Q: The target is a secreted protein with this sequence: MGITATIMNTATGQPIQKMSFGRMPKPWASFTLATGELVTAERIDVTPPAPGKFAATVQVWVKVKPRD

The starting minibinder is: HSSYSLREVYRSVMKNQGKYLRAAAKGLKKGKKKEVVKLFRKLASEEDLENLINLFRQQIDDMGDDDDQDEKRRFQEVMDLLQRILNLIREFNQ

Backbone model:
């Protein structure tokens, strides 16, 4: 159904959740986490599969936008 | 740390996973579906295959007339093969 990525919190270095995308977000695109929090994609890291495997690693590093 | 472009991911797959892809293509051409499924169950989950297929699709969609058309064709062939393998795995898992 899509590309499954791990959403990483840039401020803390910790994973937030997995999400699926039809297409990887462009840098600086905004989207909403499962919690309803609005985030901005700052960097997308894709690591190719290791030899003998077919699992690429996809991380989307985000900044959580403050709410007032 | 540095990120890879999607094109670099595809080139890595062509380079490092090529023998499995060639074996699968040969097996499917000979109608050996069960053998191909058995091979790839050891190499990837359905999620792994779906992720890789969609990464290939995005790169192919982003390639225009100014890109290497032979390389684009090779990426399309790999994506199509992975999709056939994923479909077979899903059939055999039912």
């Amino acid at each position: 159904m899509g590309i499954t990525a791990t959403i990483m919190n840039t401020a803390t270095g910790q994973p937030i959740q997995k999400m699926s995308f039809g297409r990887m977000p462009k840098p600086w695109a905004s989207f909403t986490l499962a919690t309803g929090e609005l985030v901005t994609a700052e960097r997308i890291d894709v690591t190719p599969p290791a030899p003998g495997k077919f699992a690429a690693t996809v991380q989307v590093w985000v900044k959580v936008k403050p709410r007032d | 740390h540095s990120s890879y472009s999607l094109r670099e991911v595809y080139r890595s797959v062509m380079k490092n996973q090529g023998k499995y892809l060639r074996a699968a293509a040969k097996g499917l051409k000979k109608g050996k579906k069960k053998e191909v499924v058995k091979l790839f169950r050891k190499l990837a989950s359905e999620e792994d295959l779906e992720n890789l297929i969609n990464l290939f699709r995005q790169q192919i969609d982003d390639m225009g007339d100014d890109d290497d058309q032979d390389e684009k064709r090779r990426f399309q062939e790999v994506m199509d093969l992975l999709q056939r393998i994923l479909n077979l795995i899903r059939e055999f898992n039912q």

A: All structures and outcomes here are computed predictions, with no experimental check.

Q: Round one is p.Glu50Arg. In binder helix 3, Glu50 touches target Met1 and hydrogen-bonds to the backbone of Met1 and Gly2. What happens?

A: Predicted affinity is essentially unchanged, so the starting design remains the baseline. Arginine keeps the Met1 packing and Gly2 bond, trading the Met1 bond for one to target Thr4. Either charge seems acceptable.

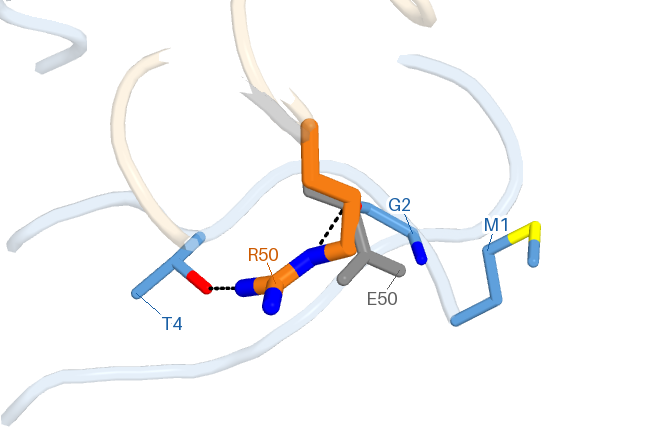
p.Glu50Arg beside target Met1, Gly2 and Thr4, with the old side chain gray, the new one orange and target residues blue. Only one of the repeated predictions is pictured each time, with dashes for its possible hydrogen bonds; a bond that most other predictions lack is treated as absent in the text.

Q: What about p.Glu50Tyr, at the same position?

A: It too ranks level with the baseline and is not kept. Tyrosine makes glutamate's backbone bonds and lies against target Met1 and Gly2, suggesting that no charge is needed here.

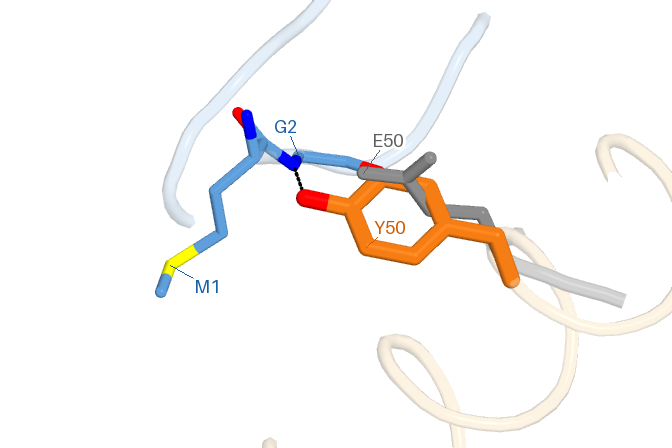
p.Glu50Tyr with target Met1 and Gly2.

Q: Val9, in binder helix 1, rests on target Val46 and Pro48. How does p.Val9Gly fare?

A: It scores below the baseline. Glycine makes no lasting target contact. Removing the side chain probably uncovers a hydrophobic patch, and glycine's flexibility may loosen the helix.

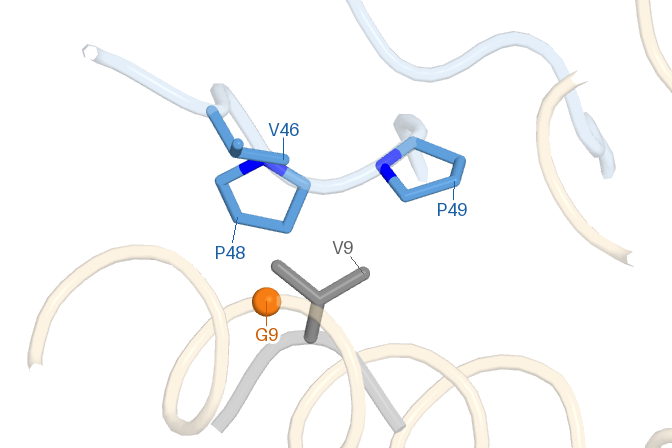
p.Val9Gly with target Val46, Pro48 and Pro49.

Q: Phe40, in binder helix 2, packs against target Phe54. What does p.Phe40Glu do?

A: The modelled interface deteriorates sharply, and the binder can no longer be placed reliably. A carboxylate is probably costly to bury where an aromatic ring met another.

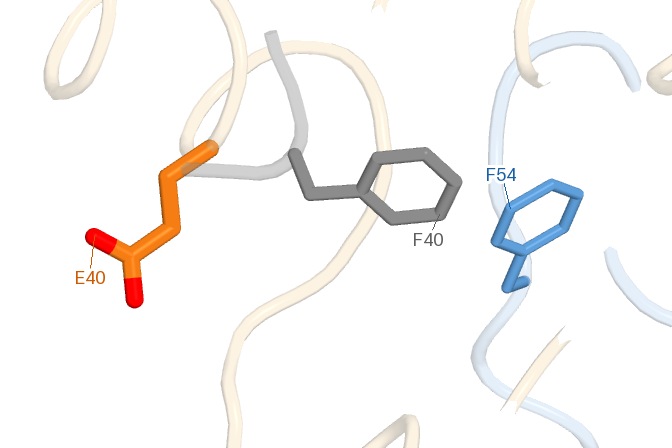
p.Phe40Glu with target Phe54.

Q: Ser3, in the binder's opening loop, touches target Asp45. And p.Ser3His?

A: The ranking hardly moves, and serine stays. Histidine also touches Asp45, while binder Tyr4 loses target Val46. The loop apparently has room for a larger residue.

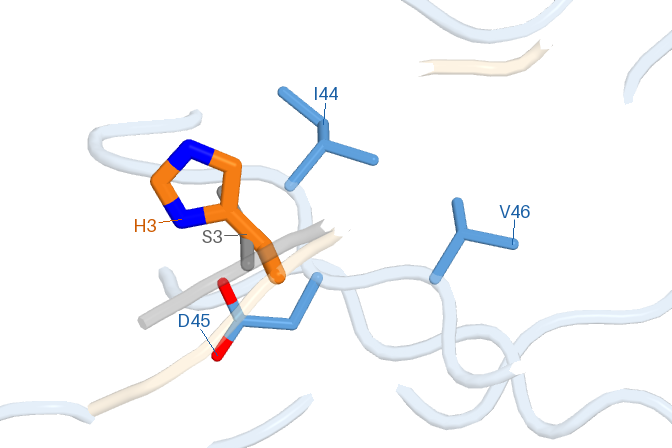
p.Ser3His with target Ile44, Asp45 and Val46.

Q: Leu52, in binder helix 3, lies against target Phe54. What follows from p.Leu52Ala?

A: Predicted affinity decreases. Alanine still touches Phe54 and adds target Ala55, but binder Tyr4, Ser12 and Gln17 each give up an interaction. The smaller side chain may leave a gap that shifts the surrounding packing.

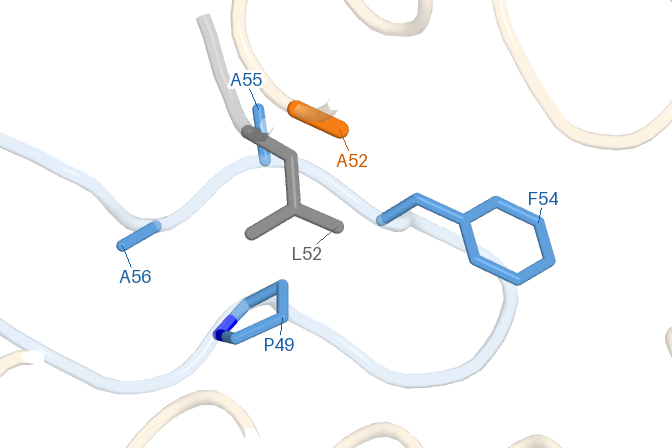
p.Leu52Ala with target Pro49, Phe54, Ala55 and Ala56.

Q: Next is p.Glu47Asn, in binder helix 3, where glutamate contacts target Thr4.

A: It scores alongside the baseline and is set aside. Asparagine only grazes Thr4, so that contact likely contributes little.

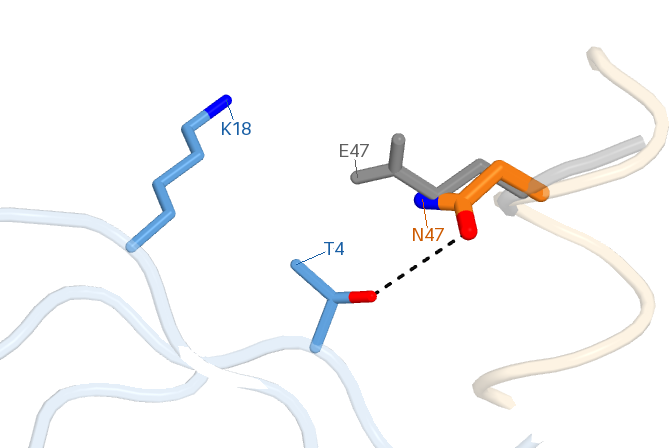
p.Glu47Asn with target Thr4 and Lys18.

Q: Further along that helix, Asp61 just brushes target Arg23. How about p.Asp61Glu?

A: No real change in affinity is expected, and aspartate stays. The longer glutamate forms a salt bridge with Arg23, but water may screen the pair enough to limit its value.

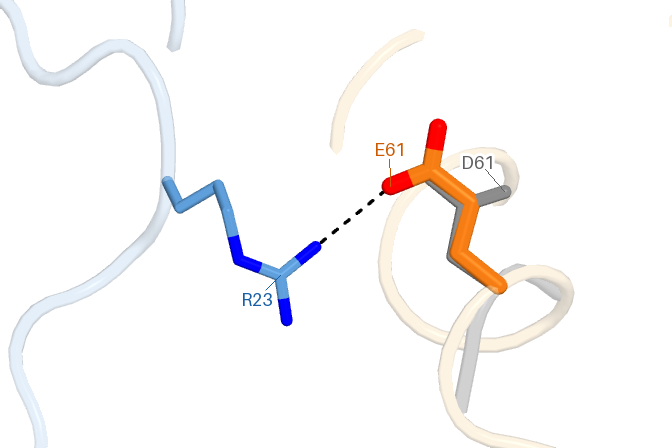
p.Asp61Glu with target Arg23.

Q: Leu55, also in binder helix 3, packs against target Ile3. What comes of p.Leu55Glu?

A: It ranks far lower, with no dependable binding arrangement. The nearby target side chains are hydrophobic and probably cannot compensate for a buried charge.

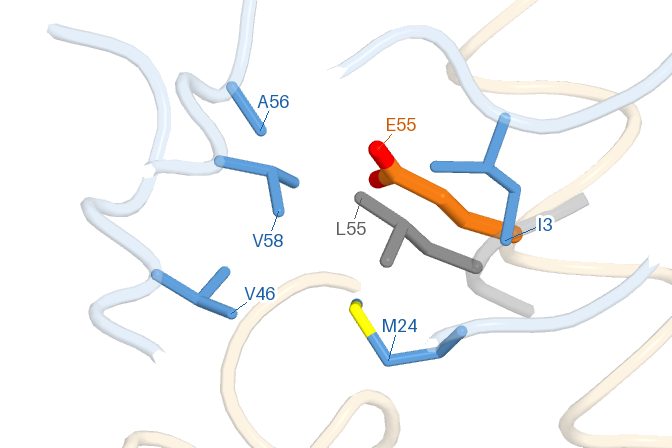
p.Leu55Glu with target Ile3, Met24, Val46, Ala56 and Val58.

Q: And p.Leu55Asn, replacing that same leucine against target Ile3?

A: Again predicted affinity decreases steeply, and the binder's placement is uncertain. Asparagine is neutral, so the site seems to reject polarity itself as well as charge.

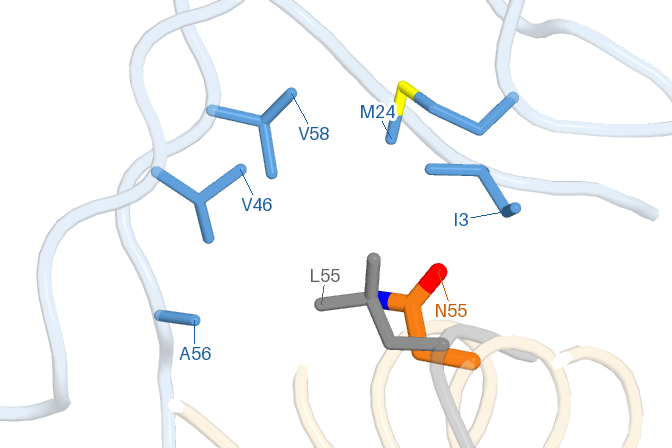
p.Leu55Asn with target Ile3, Met24, Val46, Ala56 and Val58.

Q: Gln17, in binder helix 1, hydrogen-bonds to the backbone of target Ala50 and Lys53 and touches Phe54. What does p.Gln17His give?

A: The modelled interface deteriorates. Histidine keeps those bonds, adds one to target Gly52 and touches more of the loop, yet binder Leu6 and Val9 lose target Val46, and Val9 also loses Pro48. Accommodating the ring may displace helix 1.

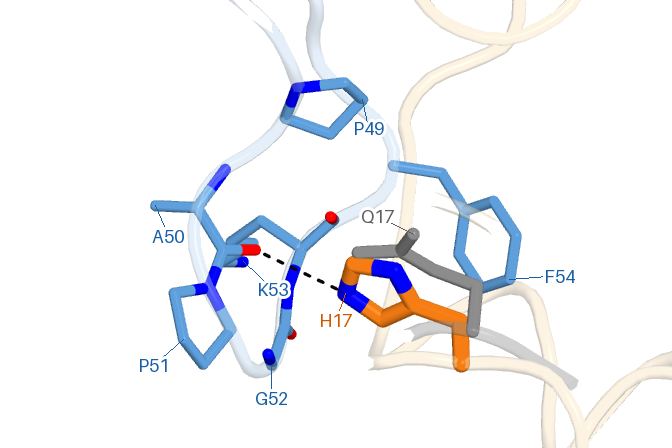
p.Gln17His with the target loop from Pro49 to Phe54.

Q: Gln58, in binder helix 3, lies against target Arg23 and bonds to the Met24 backbone. What about p.Gln58Ser?

A: It ranks about the same and is not adopted. Serine retains the Met24 bond but drops the Arg23 packing. Binder Asp62 gains a salt bridge to target Lys26, perhaps offsetting this and other losses.

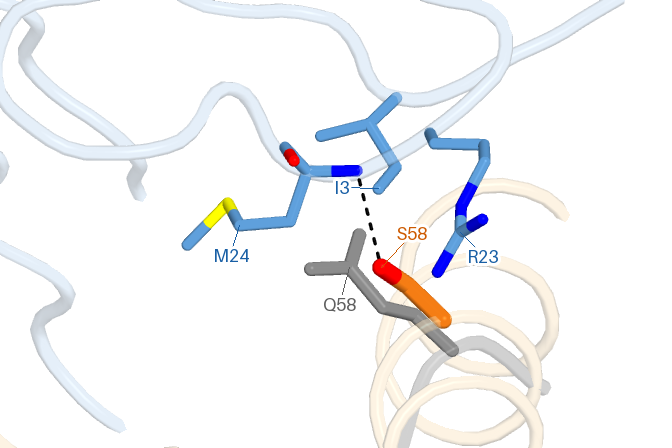
p.Gln58Ser with target Ile3, Arg23 and Met24.

Q: Leu49, in the same helix, only skims target Phe54. How does p.Leu49Gln do?

A: It is expected to reduce affinity. Glutamine has no persistent target contact, and binder Leu6, Tyr20 and Glu50 each lose an interaction. So faint an original contact hardly explains this; leucine may support the binder's own fold.

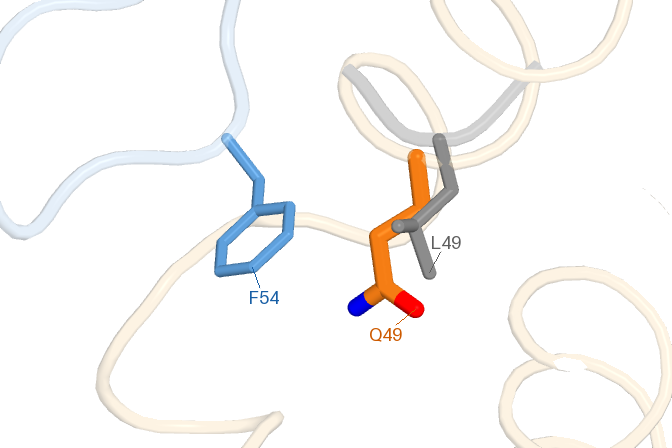
p.Leu49Gln with target Phe54.

Q: Now p.Leu55Met, again where binder leucine meets target Ile3?

A: The modelled interface improves, and this becomes the baseline. Methionine keeps Ile3 and reaches target Ala56 and Val58. Binder Ser3 gains backbone bonds to target Ile44 and Val46, although binder Leu6 and Val9 lose Val46. A longer, flexible nonpolar chain probably fills the hydrophobic site that glutamate and asparagine could not suit.

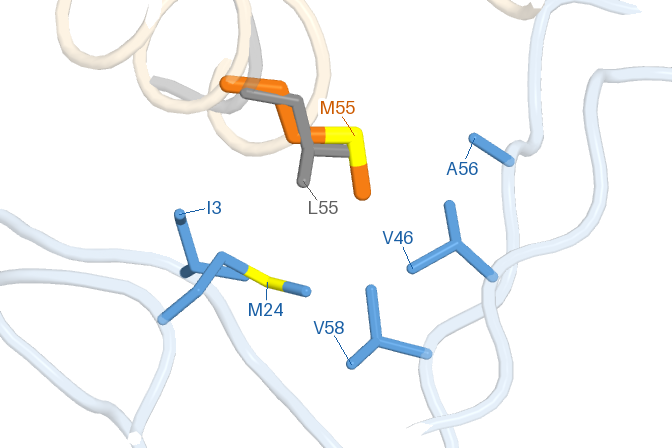
p.Leu55Met with target Ile3, Met24, Val46, Ala56 and Val58.

Q: Leu21, in binder helix 1, packs against target Phe54. What is the effect of p.Leu21Asn?

A: It scores far below the Met55 baseline, and no trustworthy complex emerges. As at binder position 40, a polar group probably disrupts the hydrophobic lining around Phe54.

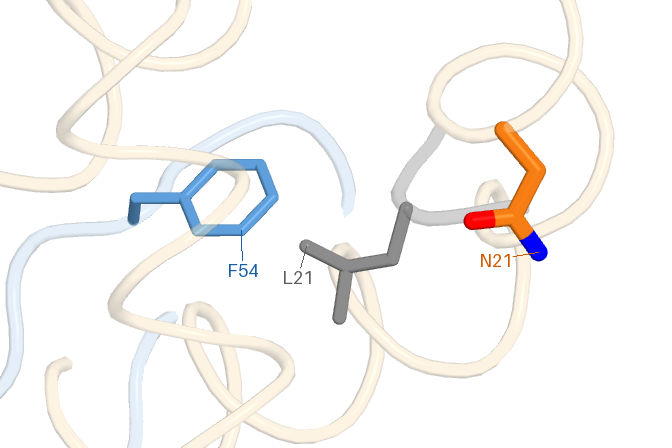
p.Leu21Asn, overlaid on the earlier design's pose, with target Phe54.

Q: Binder Gln17 still bonds to the backbone of target Ala50 and Lys53 and touches Phe54. What about p.Gln17Lys?

A: Predicted affinity decreases greatly. Lysine preserves those interactions and adds packing against Lys53, but binder Ser3, Tyr4 and Val9 lose links to target Ile44, Val46 and Pro48, respectively. As with histidine, the losses lie further along the interface, suggesting that glutamine's shape and neutrality help position the binder.

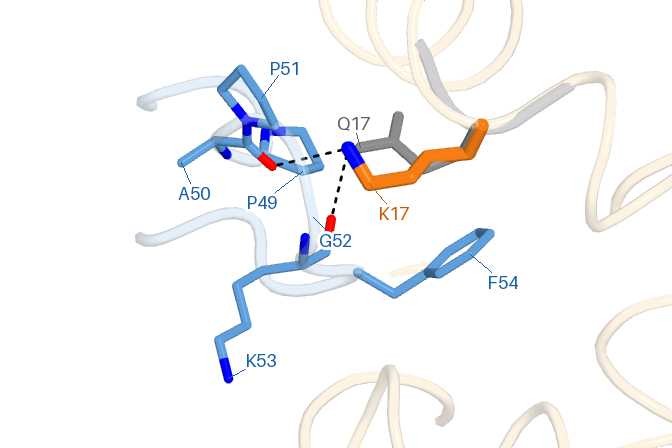
p.Gln17Lys with the target loop from Pro49 to Phe54.

Q: In this baseline, binder Leu52 touches target Pro49 and Phe54. And p.Leu52Met?

A: It ranks level, so leucine stays. Methionine keeps both contacts and adds target Ala55 and Ala56, while binder Tyr20 and Leu43 stop packing against Phe54. Given the alanine result, hydrophobic bulk seems to matter more than exact shape.

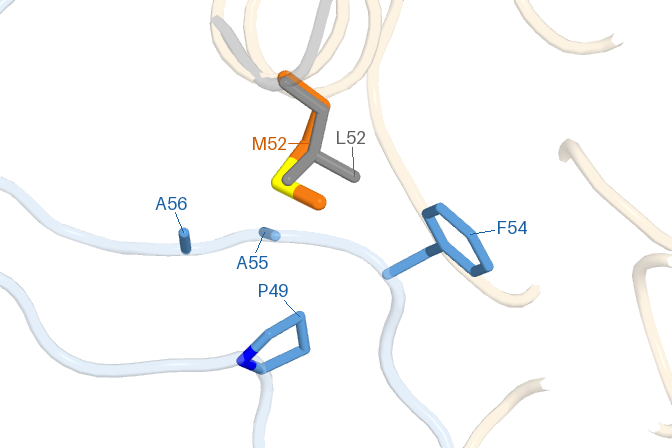
p.Leu52Met with target Pro49, Phe54, Ala55 and Ala56.

Q: Lys34, in binder helix 2, has no regular contact with the target. What does p.Lys34Asp do?

A: It ranks higher and becomes the baseline. Aspartate makes no stable target contact either, and binder Gln58 stops packing against target Met24, so contacts do not explain the gain. Easing repulsion in a lysine-rich stretch of the binder is one possibility.

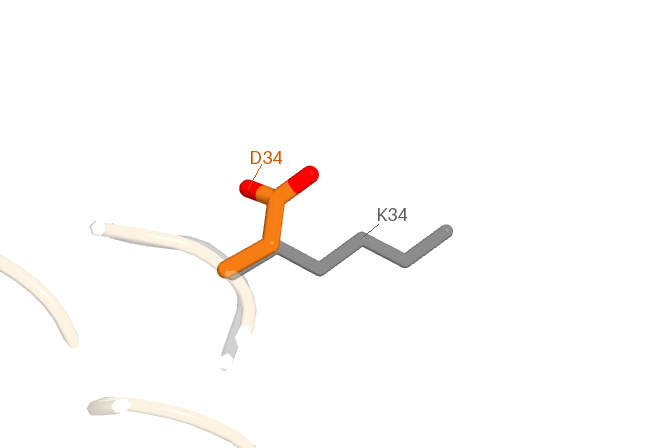
p.Lys34Asp, with no target residue close enough to draw.

Q: Which design is best overall?

A: The one carrying p.Leu55Met and p.Lys34Asp. It ranks far higher than the start, and its interface is predicted with confidence.

Its sequence is: HSSYSLREVYRSVMKNQGKYLRAAAKGLKKGKKDEVVKLFRKLASEEDLENLINMFRQQIDDMGDDDDQDEKRRFQEVMDLLQRILNLIREFNQ

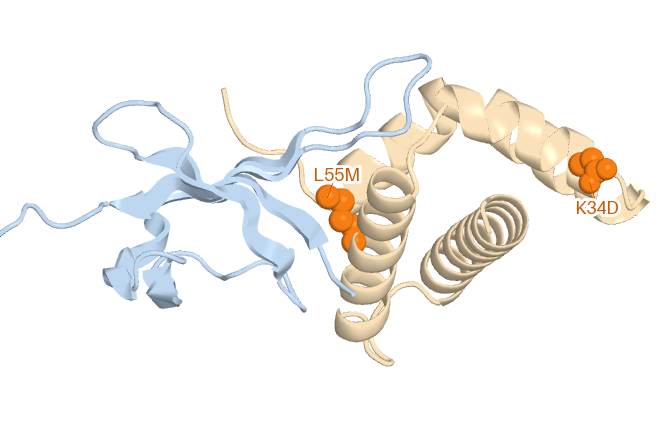
The final complex, with the target pale blue, the binder pale orange and the side chains that differ from the start as orange spheres.

Q: What does this target want from a binder?

A: The predictions favor a hydrophobic enclosure for target Phe54, with large nonpolar side chains at binder positions 21, 40 and 52. At binder position 55 they favor methionine, which reaches target Ile3 and Ala56. They also favor a nonpolar side chain at binder position 9 against target Pro48, and glutamine at 17 bonding to the backbone of target Ala50 and Lys53.

Away from the direct contacts, the predictions prefer binder Leu49 and Asp34, for less certain reasons. Binder positions 3, 47, 50, 58 and 61 tolerate the substitutions tried, and an added salt bridge or contact need not raise predicted affinity. The changes to avoid are polar residues at binder positions 21, 40, 49 and 55, very small ones at 9 and 52, and histidine or lysine at 17.